The target is a cupin domain-containing protein from Advenella. Its site combines a loop running from A49 to P59 with nearby strand residues, among them R45, T47, E74 and R100 to M103, and the loop residue I104. It offers exposed backbone, nonpolar side chains and several arginines.

The target sequence is MLRCVRVYTDSRGQVQAQEGTLKYDEAERGDFTTAQMSANKVFFRHTPAGLASAWHPDPNRQLVVTLKGHLAFETEAGQHFEIREGDVLFTEETGGKGHRWRMIGDEPWVRVYITLPQDAVVPFMEN

The starting binder, a nanobody numbered sequentially along its chain, is QVQLQESGGGLVQAGGSLRLSCAAAGRTDGIYLRGWFRQAPGKEREFVGTMDLDDGKTYYADSVKGRFIISRDNAKNTVYLQMNSLKPEDTAVYYCAALRPGEDGGGPIIYWGQGTQVTVSS

The predicted pose of the binder on its target:
């Protein structure tokens, strides 16, 4: 199961989070694969331990896959969730105050960003 | 555009205490977090503790929890690090830091002080 947290702006303009997963299709030749998604840009980011963000919405519709680290997130709506190695963050905020994050522990946060066109279909399934 | 100045470093015996100060001058608007990092010889700079300026909450590295206390004086635009029960392994150059939002929602812009030496003798 591939954990995915979706962060989005609701119809009232507030940023919310949904716990879920990325759906795998049935196996083909022994592999389980998600539906393919179009992507625009891919880049990696390294943040040293001990840092935290200001409140912000992410600038792109994107996936952020954590390769190393442990973070606490908070949304504008007061929801809290953690992100660890192997978790997918799916952000599609269209406004609002956004979210903020804080690093937990002494590990850096290493992650890949995959920016998505607006018409990309993310195989997200809410829990 | 923001200038940070540490003071209060020095030599102290193990078990002793020191208080570091970090005064901020210049353009301080938009700074949301102040904190302390340290660097021992031959080691990378490491996190010590931070304070969110919005609500005053503090966060500490495991190695200093219960011994170090961050506080502030808003009138003086100054953040303090009270260091108690000092150990030789606390010997380092201590840097204060201030964080401003980064562009694109990425990592913050970090301003550093010049550093102040803390030496803990056994």
């Amino acid at each position: 199961m591939l954990r995915c947290v979706r962060v989005y702006t609701d119809s009232r303009g507030q940023v919310q989070a949904q716990e879920g997963t990325l759906k795998y299709d049935e196996a083909e030749r022994g592999d389980f694969t998600t539906a393919q998604m179009s992507a625009n840009k891919v880049f990696f980011r390294h943040t040293p331990a001990g840092l935290a963000s200001a409140w912000h919405p992410d600038p792109n519709r994107q996936l952020v896959v954590t390769l190393k680290g442990h973070l606490a997130f908070e949304t504008e709506a007061g929801q809290h969730f953690e992100i660890r190695e192997g978790d997918v963050l799916f952000t599609e905020e269209t406004g609002g105050k956004g979210h903020r994050w804080r690093m937990i522990g002494d590990e850096p946060w290493v992650r890949v960003y995959i920016t998505l066109p607006q018409d990309a279909v993310v195989p997200f399934m809410e829990n | 555009q923001v200038q940070l100045q540490e003071s209060g470093g020095g030599l102290v015996q193990a078990g002793g205490s020191l208080r570091l100060s970090c005064a901020a001058a210049g353009r301080t608007d938009g700074i949301y977090l102040r904190g302390w990092f340290r660097q021992a010889p031959g080691k990378e700079r490491e996190f010590v503790g931070t304070m969110d300026l919005d609500d005053g909450k503090t966060y500490y590295a495991d190695s200093v929890k219960g011994r170090f206390i961050i506080s502030r004086d808003n009138a003086k635009n100054t953040v303090y690090l009270q260091m108690n029960s000092l150990k030789p392994e606390d010997t380092a150059v201590y840097y204060c830091a201030a964080l401003r939002p980064g562009e694109d929602g990425g990592g913050p812009i970090i301003y550093w002080g010049q550093g102040t030496q803390v030496t803990v003798s056994s």

All structures and outcomes described here come from computation, and none has been checked by experiment.

In this first baseline, binder Y32 in CDR1 lies along target A52, S53 and A54 and hydrogen-bonds to the A52 backbone. In CDR2, T50, D52 and Y59 meet target R102. Framework F37 and the CDR3 residues L99 and I110 gather around target L51.

The variant combining D52->E, Y59->I and D104->W is predicted to be severely damaging. In the baseline, binder D52 forms a salt bridge with target R102, Y59 rests against that arginine, and D104 in CDR3 only grazes target P59. The variant has no reliable pose, so neither its contacts nor the mutation responsible can be identified.

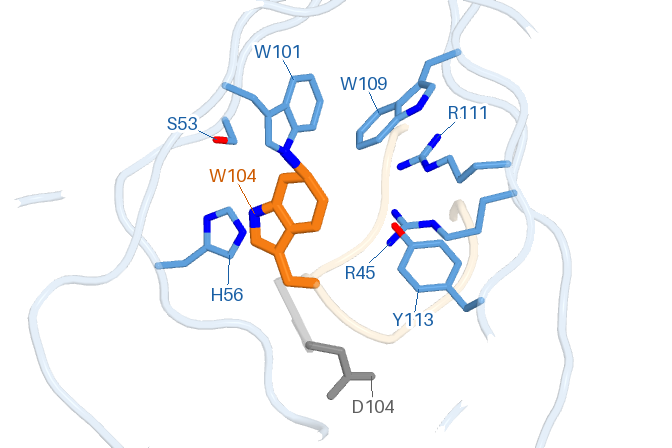
Binder D104->W, with the old side chain in gray, the new one in orange, and target residues including R45, H56 and W101 in blue. These views use one predicted model apiece and draw its polar contacts as dashes; the text follows the consensus of the predictions, so the two can differ.

Y32->S with G107->S also scores far below the baseline, again without a dependable pose. Serine keeps a hydroxyl but lacks the ring and reach with which binder Y32 covers target A52 to A54. That loss is a plausible cause, although G107, at the margin near target R45, also gives up glycine's flexibility.

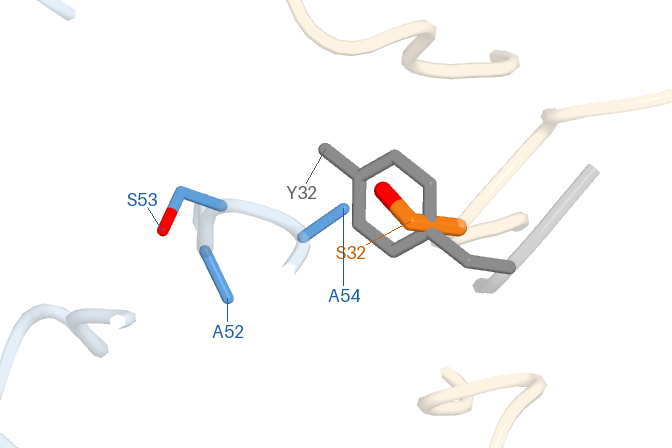
Binder Y32->S beside target A52, S53 and A54.

Together, D52->W, L99->K and I110->L are predicted to be neutral, and they are not kept. Binder W52 trades the salt bridge for packing against target A52, R100 and R102 and a hydrogen bond to the S53 backbone. K99 leaves target L51 to bond with the A52 backbone, while L110 preserves contact with L51. In the shifted pose, binder D54 and D55 pair with target R100, but Y32 and T50 lose their hydrogen bonds, so gains and losses may cancel.

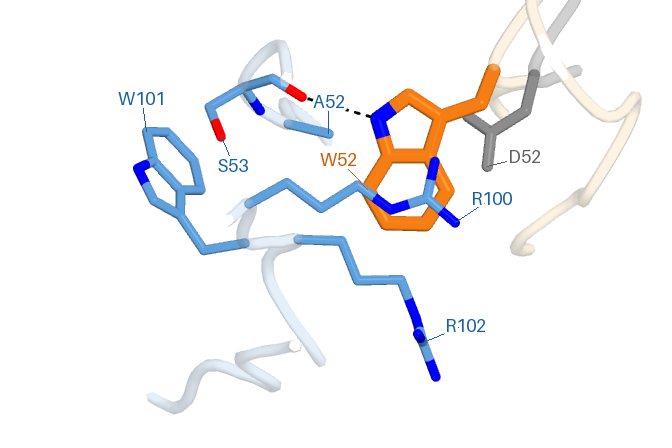
Binder D52->W among target A52, S53, R100, W101 and R102.

Predicted binding is much weaker with Y32->L and D104->T, and no credible pose emerges. Leucine is hydrophobic but cannot reproduce the flat ring of binder Y32 or its bond to the target A52 backbone. Since D104 makes so little contact, the tyrosine is the likelier explanation, though it is not changed alone.

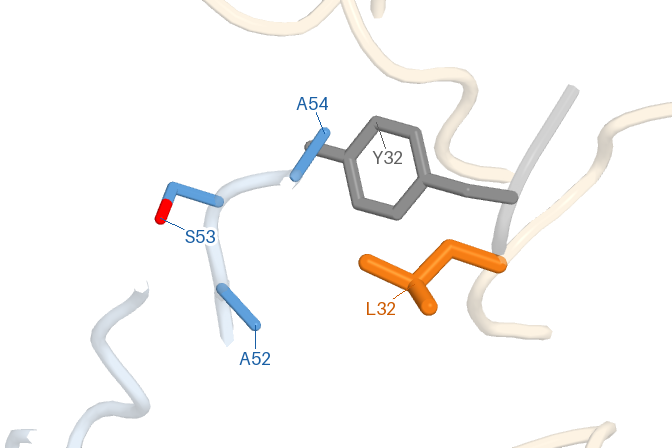
Binder Y32->L next to target A52, S53 and A54.

The charge reversal D52->R is predicted to be tolerated, with no real gain, and the baseline stands. Binder R52 abandons the salt bridge to target R102 and lies against R100 despite their like charges. Binder T50 loses its bond to R102, while D54 gains a salt bridge to R100, which may compensate. The original ion pair therefore appears dispensable.

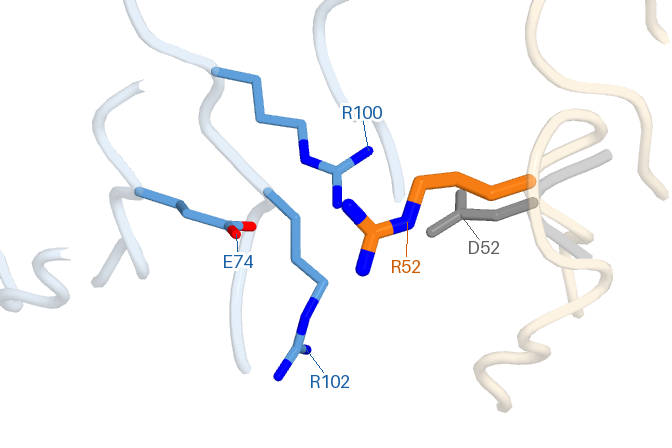
Binder D52->R near target E74, R100 and R102.

For Y59->I with L99->T, the predicted effect is strongly negative. Binder I59 no longer packs against target R102 and merely brushes M103, and T99 scarcely reaches L51. The pose moves, and binder Y32 loses its hold on target A52 and S53. Both replacements are shorter and branch near the backbone, so they may be unable to fill the space the originals occupy.

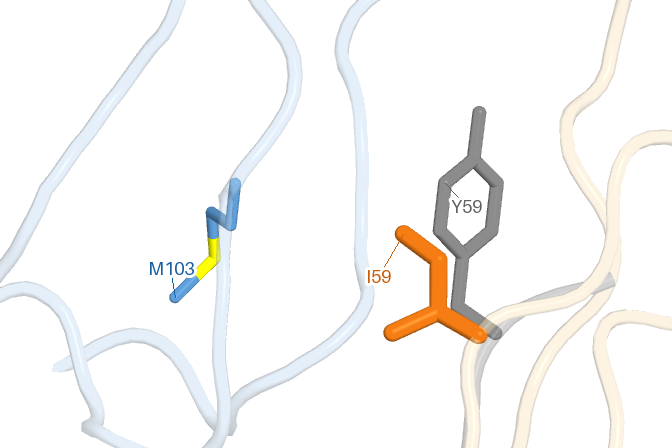
Binder Y59->I near target M103, with the old binder superimposed on the new pose.

L33->Y, in CDR1, is predicted to be advantageous and becomes the baseline. Where the leucine only skims target A52 and R102, the tyrosine packs against A52. Binder Y32 adds a hydrogen bond to the target A54 backbone and framework F47 reaches target A49, although T50 loses its bond to R102. The larger ring seems to seat the binder more closely on the loop.

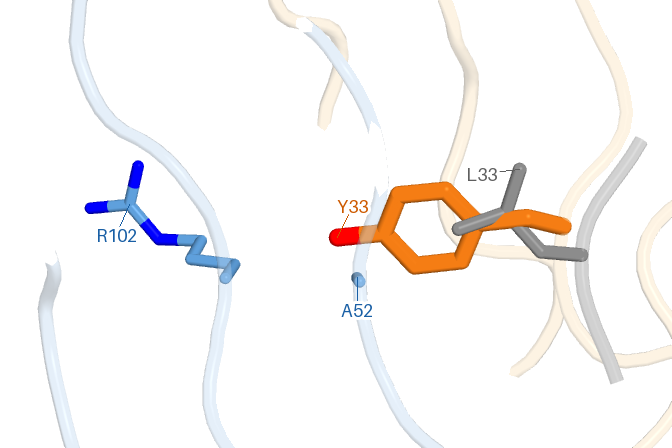
Binder L33->Y beside target A52 and R102.

Y32->K with P108->F scores far below this new baseline. Binder F108 extends the proline's contact with target L51 to T47 and W101, but K32 finds no stable partner, giving up all of the tyrosine's packing and backbone bonds. The pose shifts, and binder P101 leaves target A54. Any value in the added CDR3 packing is probably outweighed by the loss at position 32.

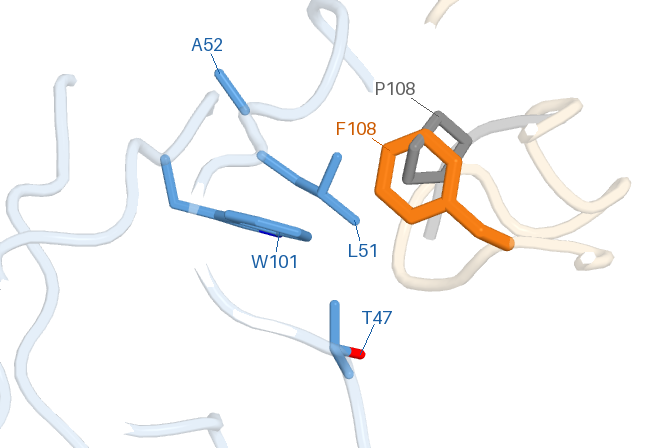
Binder P108->F among target T47, L51, A52 and W101.

The combination of T50->D, D52->W and D104->Y is predicted to be beneficial, and all three are carried forward. In the preceding baseline, these binder positions make only glancing contacts. Now D50 forms a salt bridge with target R102, while W52 lies against A52, R100, W101 and R102 and bonds to the S53 backbone. Y104 has no consistent partner. As the pose adjusts, binder Y33 bonds to the target G50 backbone and takes up contact with L51, which F37 leaves. An acid for the arginine's charge and a broad ring for its flank make a plausible pairing, though the variant does not separate their contributions.

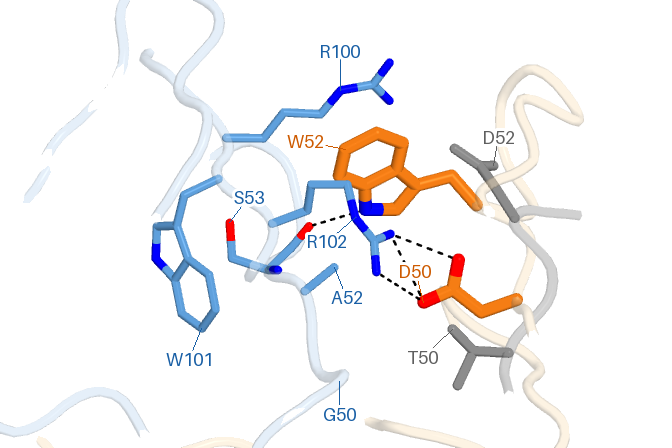
Binder D52->W and T50->D with target G50, A52, S53 and R100 to R102.

D55->G with Y59->T is predicted to be highly deleterious, leaving no trustworthy pose. By this point binder D55 forms a salt bridge with target R100, and Y59 packs against R102 and I104. Glycine removes the charge and threonine the ring, and either loss could undermine CDR2.

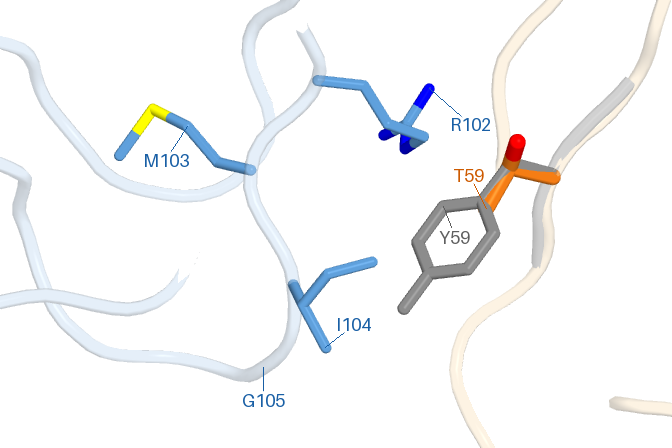
Binder Y59->T near target R102 to G105, with the variant superimposed on the earlier design's pose.

With Y33->F, W52->L and Y59->N, predicted binding is far weaker. Binder F33 still packs against target L51 and A52 but has no hydroxyl to bond with the G50 backbone. L52 and N59 each retain only R102, surrendering the tryptophan's wider contacts and the tyrosine's reach to target I104. Touching the arginine is apparently not enough, though the penalty cannot be assigned to one mutation.

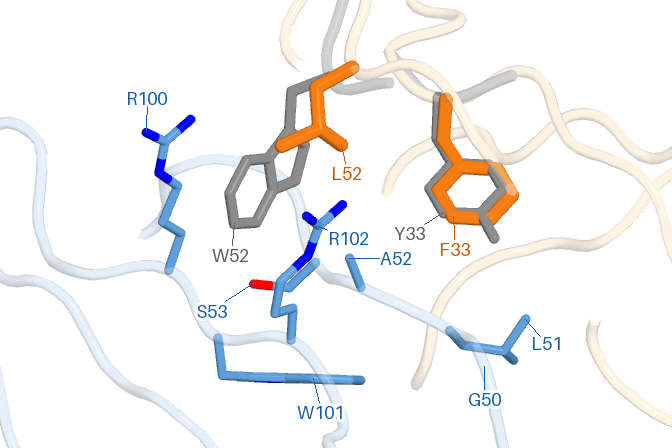
Binder W52->L and Y33->F with target G50 to S53 and R100 to R102.

The single mutation L99->Y scores far below the baseline. Both side chains pack against target L51, and the only contact lost is that between binder Y33 and the same leucine. The larger ring may crowd its neighbour, but the contacts do not explain so large a drop.

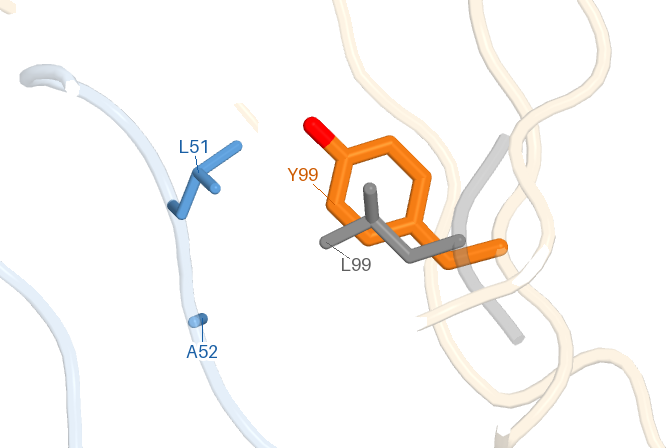
Binder L99->Y beside target L51 and A52.

For Y33->L with P108->F, the predicted effect is positive, and this variant becomes the baseline. The restored binder L33 keeps contact with target A52 but relinquishes L51 and the G50 backbone bond. F108 packs against target T47 and L51, where the proline now offers little, and I110 regains L51, while binder G105 loses a backbone bond to target R45. CDR3 seems to take over the covering of L51, which may make a ring at position 33 unnecessary.

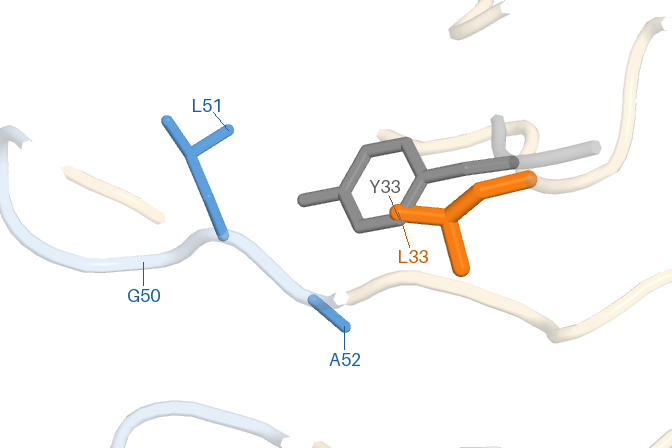
Binder Y33->L near target G50, L51 and A52.

The reversion W52->D is predicted to be severely damaging. The aspartate forms a salt bridge with target R100 but loses the tryptophan's packing and its bond to the S53 backbone. Binder F108 gains contact with target W101, but the salt bridges from binder D54 to target R100 and from binder K57 to target E74 disappear, as does Y59's contact with target I104. This isolates the value of tryptophan in the present background, where it probably positions much of CDR2.

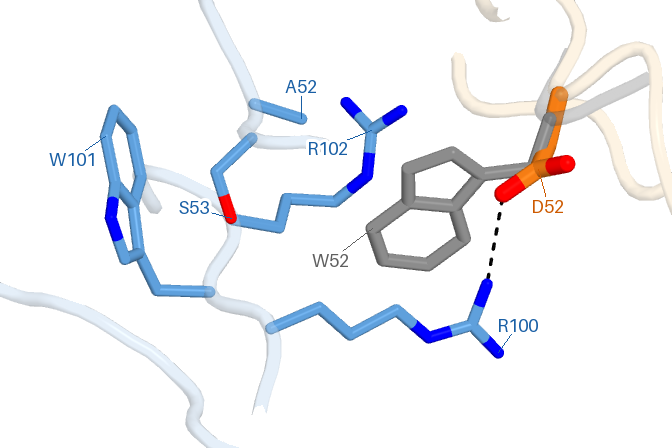
Binder W52->D among target A52, S53, R100, W101 and R102.

Y32->R, Y104->F and G105->S together score far below the baseline. Binder R32 retains only target A54, and F104 moves from target R45, which the tyrosine now contacts, to F43. S105 gains backbone hydrogen bonds with target R45 and Y113, but the pose shifts and binder D54 loses target W55 and R100. The result fits the other replacements of Y32, although the CDR3 mutations may contribute.

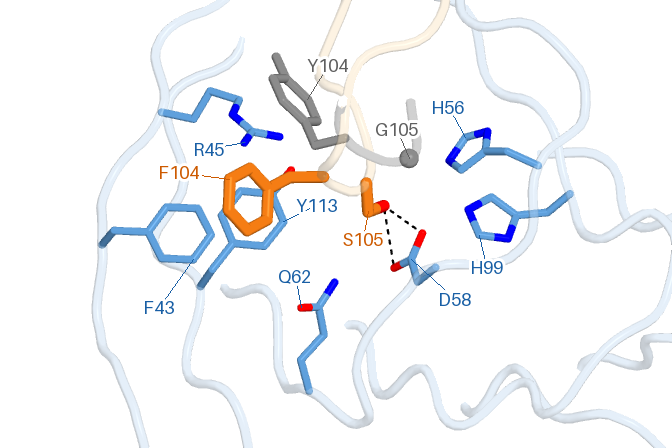
Binder G105->S and Y104->F with target residues including F43, R45, H56 and Y113.

The best design overall is thus the baseline carrying T50->D, D52->W, D104->Y and P108->F. It scores far above the start and has a confidently predicted interface.

Its sequence is QVQLQESGGGLVQAGGSLRLSCAAAGRTDGIYLRGWFRQAPGKEREFVGDMWLDDGKTYYADSVKGRFIISRDNAKNTVYLQMNSLKPEDTAVYYCAALRPGEYGGGFIIYWGQGTQVTVSS

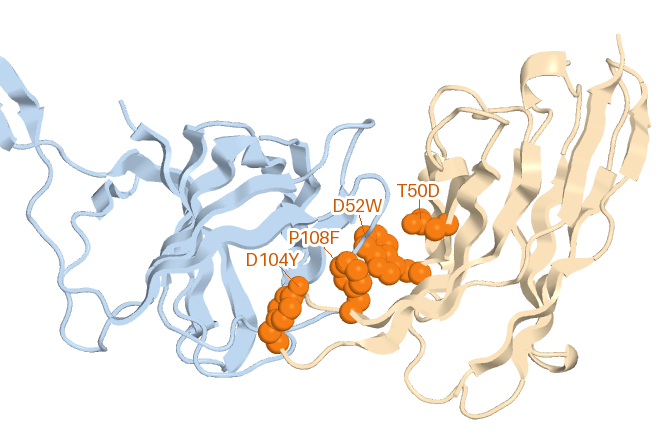
The whole final complex, with the target in pale blue, the binder in pale orange and the side chains that differ from the start as orange spheres.

Against this target, the predictions favor aromatic side chains that combine packing with hydrogen bonds to the exposed loop backbone. The clearest case is tryptophan at binder position 52, spanning target A52, S53 and R100 to R102. Tyrosine is favored at position 32, along target A52 to A54, and at position 59, against R102 and I104; every variant replacing either fares much worse, though always with other mutations present. Around these rings, the best design sets acids against the target's arginines, with binder D50 facing R102 and D54 and D55 facing R100, while binder K57 pairs with target E74.

Target L51 is best served by nonpolar cover from binder L99, F108 and I110, and binder position 33 can hold leucine or tyrosine depending on its surroundings. The predictions argue against tyrosine at position 99, against shrinking the CDR2 rings, and against exchanging the broad contact of W52 for another salt bridge.